Sequence edits in a minibinder designed against endoribonuclease YbeY

The target is endoribonuclease YbeY from Nitrospinota, possibly a single domain of the protein.

Target sequence: MPVFINDDHKDHLINIELLKTQGESILLILEHENHELSVLLADDKSIRALNKQYRGIDQTTDVLSFSQNIKEEMEPSSHLMGDVVISTVTAKRQASEHGLTLEEEIVLLLIHGTLHLLGFDHERSGEEAYQMKKKTQELFSRVYPNKKPHESCSLYSY

Starting binder sequence: QSALRRVLRRVAVQFRLFGVELGREFGGRPIDPAEAERFLRRAIRRNEQAREHEDLLVRFFRRLARRSRTYDELAERILQRFAAFMREAVR

Backbone model:
Amino acid sequence: MPVFINDDHKDHLINIELLKTQGESILLILEHENHELSVLLADDKSIRALNKQYRGIDQTTDVLSFSQNIKEEMEPSSHLMGDVVISTVTAKRQASEHGLTLEEEIVLLLIHGTLHLLGFDHERSGEEAYQMKKKTQELFSRVYPNKKPHESCSLYSY
Amino acid sequence: QSALRRVLRRVAVQFRLFGVELGREFGGRPIDPAEAERFLRRAIRRNEQAREHEDLLVRFFRRLARRSRTYDELAERILQRFAAFMREAVR
Repeated sequence: MPVFINDDHKDHLINIELLKTQGESILLILEHENHELSVLLADDKSIRALNKQYRGIDQTTDVLSFSQNIKEEMEPSSHLMGDVVISTVTAKRQASEHGLTLEEEIVLLLIHGTLHLLGFDHERSGEEAYQMKKKTQELFSRVYPNKKPHESCSLYSY
Repeated sequence: QSALRRVLRRVAVQFRLFGVELGREFGGRPIDPAEAERFLRRAIRRNEQAREHEDLLVRFFRRLARRSRTYDELAERILQRFAAFMREAVR
């Protein structure tokens, strides 16, 4: 089952094989183990360019999710979920604020981005935001059962 | 054609960024085919999903490059070609 981790820069020390295994575990828990997930570890310049191009926001961000275009749905040779792009630079800064290691923060962002690819949302309604946060808490605790982000972490805490 | 489309879907994000990098790095300079191909092969070899399809991707890139005079024009063609695979991003 393929979770693909592409690392566009090497100014961090992230265990890529562990992250791949954690991503595969997340997909298994979500009952999507037959799907492909592409993860890009990027810098702030790269994610800012994508954010400007696709959301019209010329700012860096921590994570972006890109779903597959409907035009390709007639070619079912693989189960492509889409792409999750994570800025390791922003993640390192946020990890400190959240009381997490960089690797723990990246897993949190990966969970968030993956849930978006599955249709979860936190902006359309309070009920959907609650369900997304509840699922985030469940998945994160399964990967890191003895860890809890600080209450400042909006992806995890109410 | 089907095989190319499948590969392009898998690498769309990375190669969209490759187009951005071309514009930033080289800008309005005339294309040097050897330089452009070296830059592309480096990007392909860094991408786990692209490495096994290097020859296919190089042929695709060469088609776009032949229709471009400058790196800015090539970057724009890359962005346009990959836009069909990714229309919305969510944070």

All structures and outcomes described here are computed predictions, and none rests on a measured affinity.

The first candidate carries R91L and, all told, is predicted to bind about as well as the starting sequence. The binder's C-terminal Arg91 forms a salt bridge with target Asp62 and backbone hydrogen bonds to His116 and His122. Leucine keeps only the His116 bond but rests against target Arg55 and Thr61, which may compensate. Binder Glu48 also loses its salt bridge with target Lys20. The starting design remains the parent sequence.

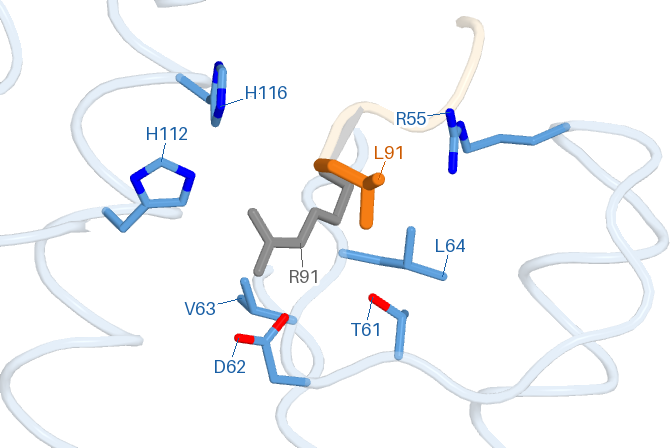
R91L near target Arg55, Thr61, Asp62 and His116, with the old side chain in gray, the new one in orange and target residues in blue. Here and below, any dashes link polar atoms that lie close in one sampled model; the text counts only contacts that most of the models share.

R9K/L17I/V20I is expected to leave binding essentially as is. These conservative edits lie in the binder's first helix. Position 9 shifts from target Glu72 to Leu80, and position 20 stays on Ala49. Ile17 retains target Leu50 but gives up Leu40 and Ser46. The helix appears to tolerate these similar side chains, and the parent sequence is kept.

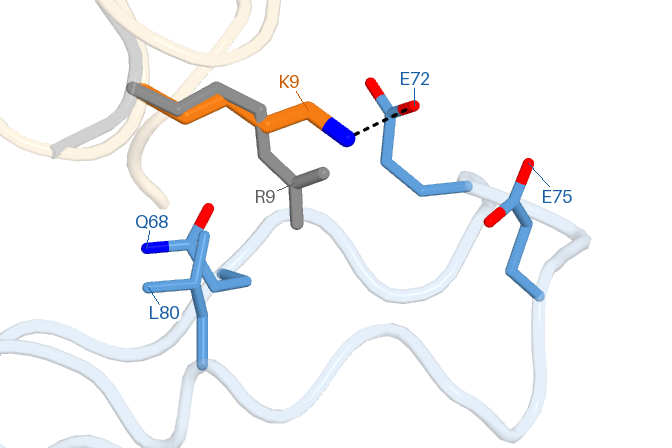
R9K with target Gln68, Glu72, Glu75 and Leu80.

What R46E produces in the prediction is practically unaltered binding. Arg46, in the binder's second helix, only grazes target Asn6. Glutamate puts a negative charge near target Asp8, but at this peripheral site the repulsion apparently costs little. The edit is not adopted.

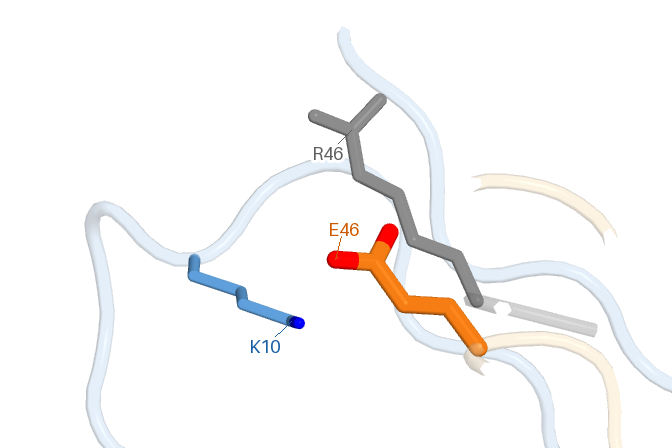
R46E with target Lys10.

The modelled interface after S2M/R10I/V13F is far less stable. No reliable pose emerges, so only the old contacts can guide interpretation. Binder Ser2 has no consistent partner, Arg10 pairs with target Glu36, and Val13 sits against Phe66 and Asp83. Isoleucine cannot form the salt bridge, and phenylalanine may be too large for the valine's space. The effects cannot be separated, and the candidate is dropped.

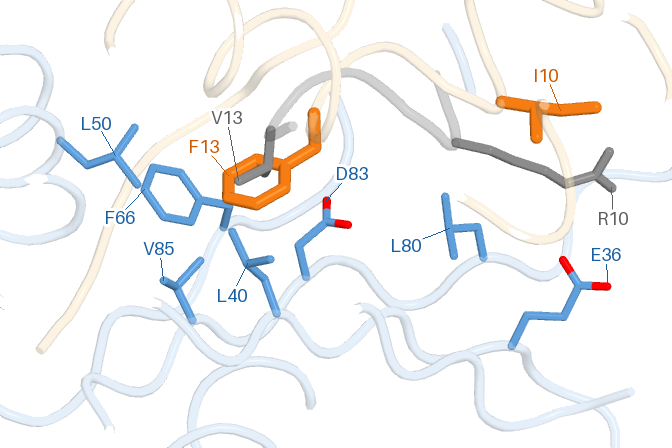
V13F and R10I with target Glu36, Leu40, Phe66 and Asp83.

Variant R6H/V13K behaves computationally as a severely compromised binder, and it too lacks a dependable pose. Binder Arg6 merely brushes target Ser77, so suspicion falls on position 13, where lysine would bring a long, charged chain against target Phe66. Both candidates that replace Val13 suggest a need for a compact nonpolar residue, although neither tests the position alone. The parent sequence stands.

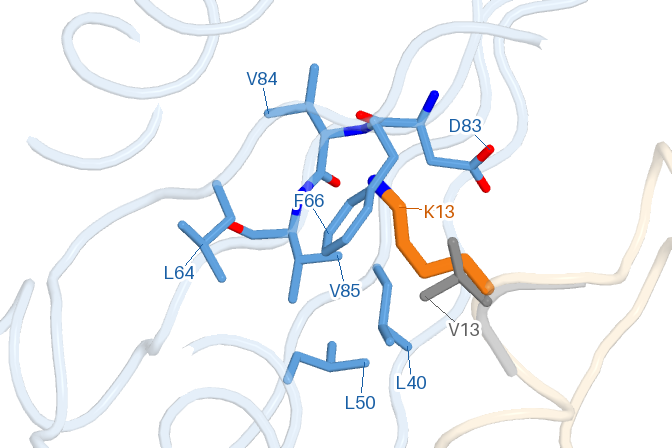
V13K laid onto the earlier design's pose, with target Leu40, Leu50, Phe66 and Asp83.

Overall, the R46G/E48R candidate is predicted to bind more weakly, and its placement on the target is uncertain. In the parent sequence, loop residue Glu48 lies against target Phe4, makes a backbone hydrogen bond to Asn6 and pairs with Lys20. Arginine would turn that attraction into repulsion, while glycine at the lightly engaged position 46 could loosen the binder's second helix. Either might be responsible, and neither is retained.

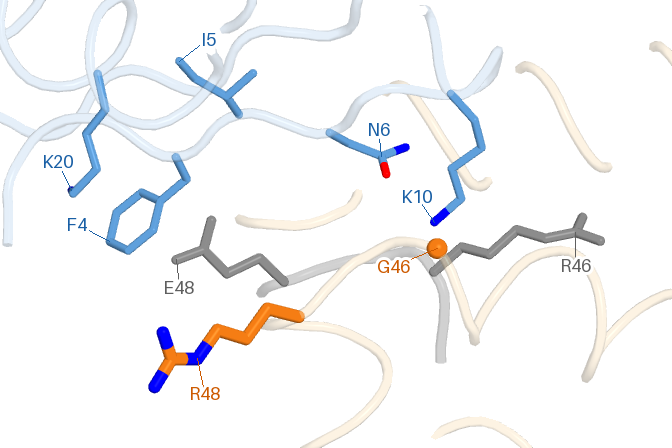
E48R and R46G with target Phe4, Asn6, Lys10 and Lys20.

R10K/Q49W/R91H is expected to weaken binding. Binder Lys10 preserves the salt bridge with target Glu36. In the loop, Trp49 still touches target Phe4 and reaches Leu80, but loses glutamine's hydrogen bonds to Asn6 and Ser38. His91 replaces the Asp62 salt bridge with hydrogen bonds to target Thr61 and Asp62, and loses the His122 bond. Because leucine is tolerated at position 91, the lost polar contacts of Gln49 are a reasonable but unproven explanation. The candidate is set aside.

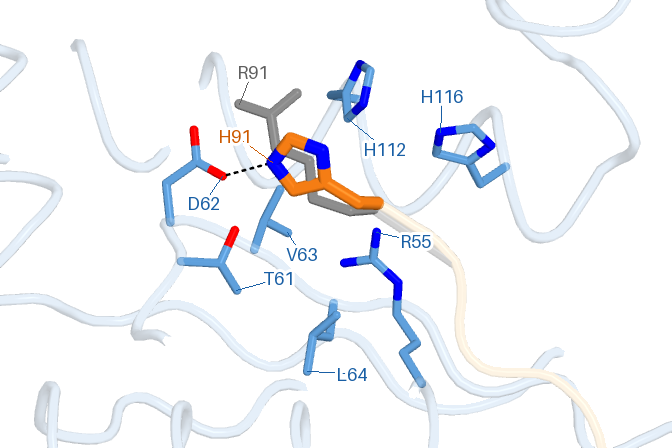
R91H with target Arg55, Thr61, Asp62 and His116.

N47S/A89P yields tighter predicted binding. Binder loop position 47 makes only marginal contact with target Asn6, before and after. Pro89, in the C-terminal tail, occupies the same site as alanine, against target Tyr54, Arg55 and Phe66. Its ring may fill this aromatic site better and restrain the tail, though the two edits are not tested separately. Elsewhere, binder Arg9 gains a backbone hydrogen bond to target Gln68, and Arg10 settles against Phe4 and Glu36. This candidate becomes the parent sequence.

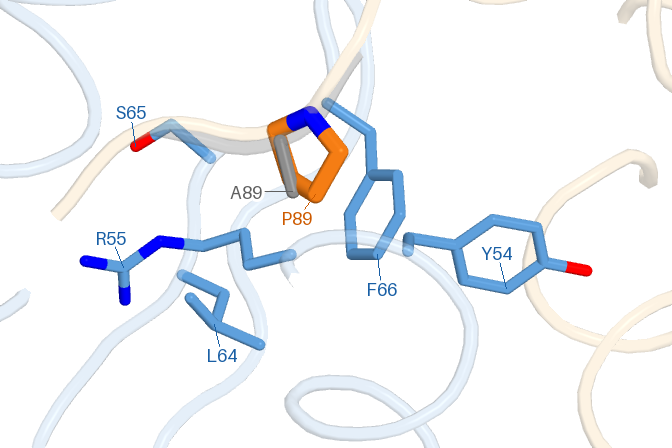
A89P with target Tyr54, Arg55 and Phe66.

The interface after R46M/R91K is plausibly less stable in the model. In the new parent sequence, binder Arg46 forms a salt bridge with target Asp8, which methionine can only rest against. Lys91, despite its charge, loses the Asp62 salt bridge and the His122 bond, keeping the His116 bond and touching target Thr61. The recently gained contacts of binder Arg9 and Arg10 also disappear. Both edited positions tolerate substitution earlier, so the cost may be cumulative or specific to this background. Both arginines are kept.

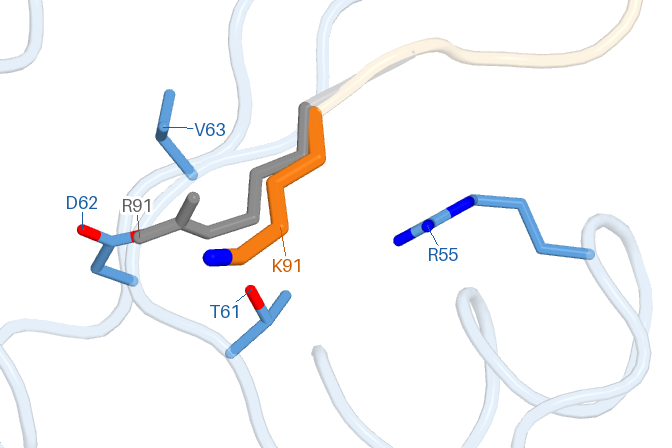
R91K with target Arg55, Thr61, Asp62 and Val63.

Candidate V90S is modelled as a poorer binder than the parent sequence. Serine in the binder's tail retains both the backbone-to-backbone hydrogen bond with target Ser65 and the contact with His116, so the local contacts do not explain the decline. Valine may cover the histidine better and, being β-branched, favor an extended backbone. Nearby, binder Arg87 loses contact with target Asn69. Val90 stays.

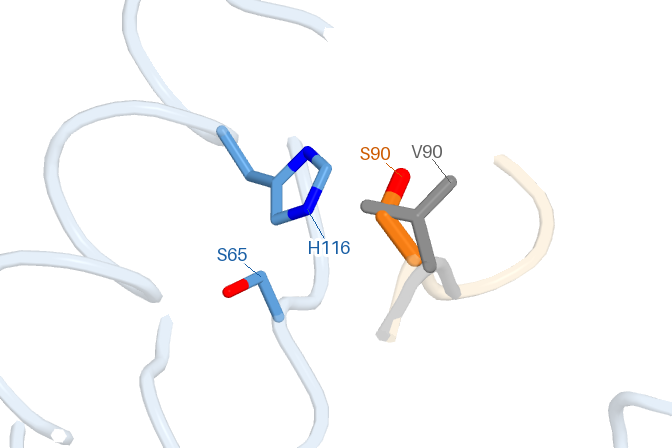
V90S with target Ser65 and His116.

On balance, the Q14F/L17V variant is predicted to bind less strongly. In the binder's first helix, Gln14 lightly touches the polar target residues Asn6, Ser38 and Asp83, whereas phenylalanine finds no lasting partner. Val17 keeps target Leu50 and exchanges Ser46 for Leu40. Binder Gln49 also loses a hydrogen bond to target Glu36. The pair is not carried forward.

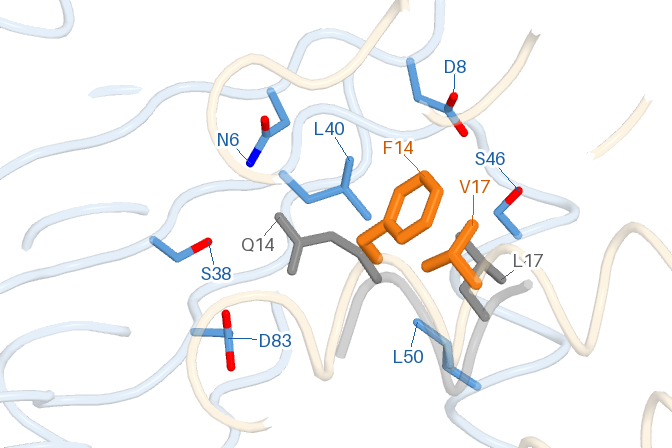
L17V and Q14F with target Asn6, Ser38, Leu40, Ser46, Leu50 and Asp83.

L17V alone is expected to leave binding about the same. Binder Val17 again lies against target Leu40 and Leu50, a nonpolar patch that seems to accept several aliphatic side chains. The comparison points to Q14F as the liability in the preceding candidate, perhaps because an aromatic ring suits its polar surroundings poorly. The parent sequence is unchanged.

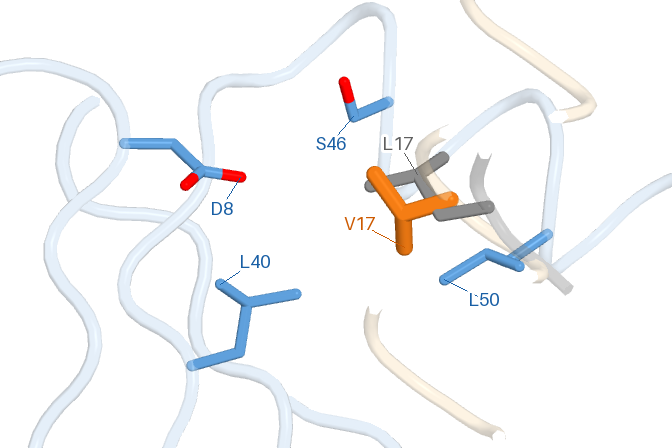
L17V with target Leu40, Ser46 and Leu50.

What R16A produces is much tighter predicted binding. Arg16, in the binder's first helix, both leans on and hydrogen-bonds to target Tyr54, and alanine keeps only the nonpolar contact. Meanwhile, binder Gln14 comes to rest on target Asn6 and Leu40, and Arg10 moves from Phe4 to Leu80. One inference is that the long arginine keeps the helix from seating well, and that relieving this outweighs the lost hydrogen bond. The candidate becomes the parent sequence.

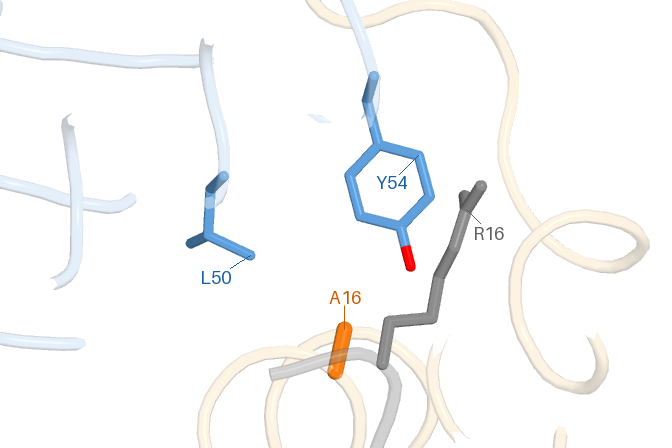
R16A with target Leu50 and Tyr54.

The predicted interface after Q14E/R91H is less stable. Binder Glu14 hydrogen-bonds to target Asn6 but leaves Leu40, and it adds negative charge in the vicinity of Asp83. His91 keeps both backbone hydrogen bonds, while trading the salt bridge for hydrogen bonds to target Thr61 and Asp62. Histidine at this position has appeared in two unfavorable candidates, but never alone, so its share is unresolved. Neither edit is kept.

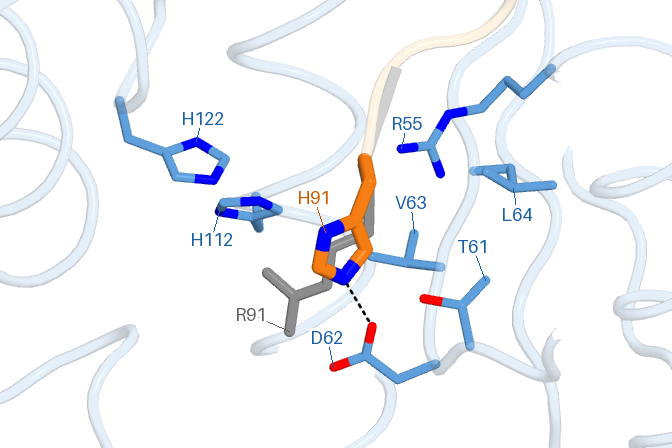
R91H with target Arg55, Thr61, Asp62 and His122.

Variant R9L/E21R/E73D behaves in the prediction as an improved binder. In the first helix, Leu9 gives up arginine's hydrogen bond to the backbone of target Asn69, retains Gln68 and Leu80, and adds Ile70, a good match for an aliphatic side chain. Binder Glu21 lies close to the like-charged target Asp8, and arginine converts this into a salt bridge, displacing the one from binder Arg46. Position 73, in the fourth helix, has no persistent target contact with either residue. The gain probably arises at position 9, position 21 or both, and all three edits are adopted.

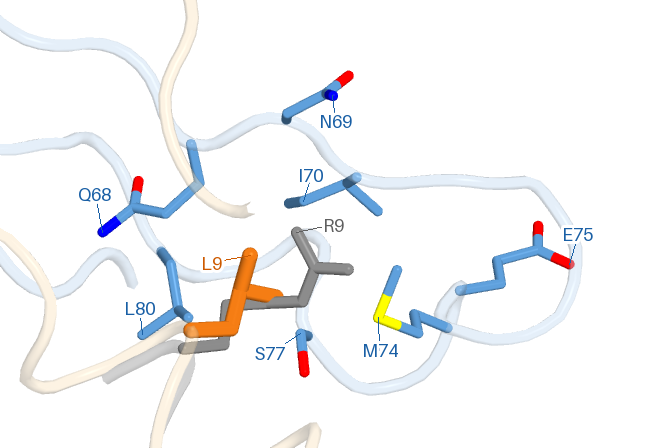
R9L with target Gln68, Asn69, Ile70 and Leu80.

This candidate is the best design overall. It combines R9L/R16A/E21R/N47S/E73D/A89P, has a confidently modelled interface and is predicted to bind far more strongly than the starting design.

Final binder sequence: QSALRRVLLRVAVQFALFGVRLGREFGGRPIDPAEAERFLRRAIRRSEQAREHEDLLVRFFRRLARRSRTYDDLAERILQRFAAFMREPVR

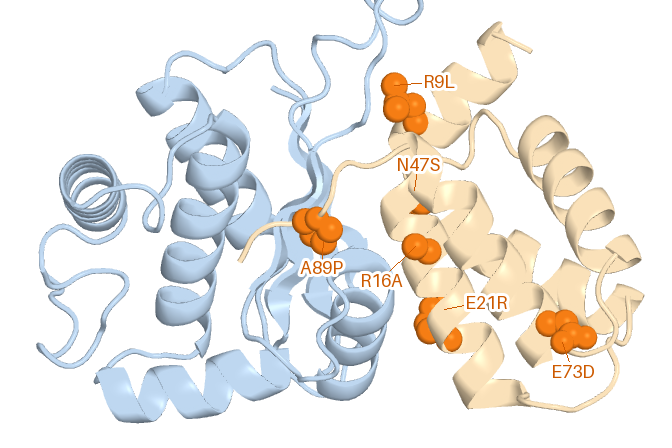
The final complex, with the target in pale blue, the binder in pale orange and side chains that differ from the start as orange spheres.

The predictions favor a binder whose first helix presents compact nonpolar side chains to YbeY: Val13 against target Leu40 and Phe66, Ala16 against Tyr54, and an aliphatic residue at position 17 against Leu40 and Leu50. Leu9, beside target Ile70 and Leu80, extends this surface. Around it, binder Arg5, Arg10, Arg21 and Arg24 pair with target Glu73, Glu36, Asp8 and Asp43, respectively. Neutral, polar Gln14 suits the region by target Asn6, and the loop residues Glu48 and Gln49 cover target Phe4.

The other anchor is the binder's C-terminal segment, which makes backbone hydrogen bonds to target Ser65, Ser67 and Asn69. Here the predictions favor Pro89 against target Tyr54 and Phe66 and Val90 against His116. Arg91 pairs with target Asp62, although leucine is tolerated in the starting background. The clearest things to avoid are arginine at binder position 16, phenylalanine at 14 and serine at 90. On the weaker evidence of combined edits, the predictions also disfavor bulky or charged residues at 13, glutamate at 14, charge reversal at 48 and tryptophan at 49.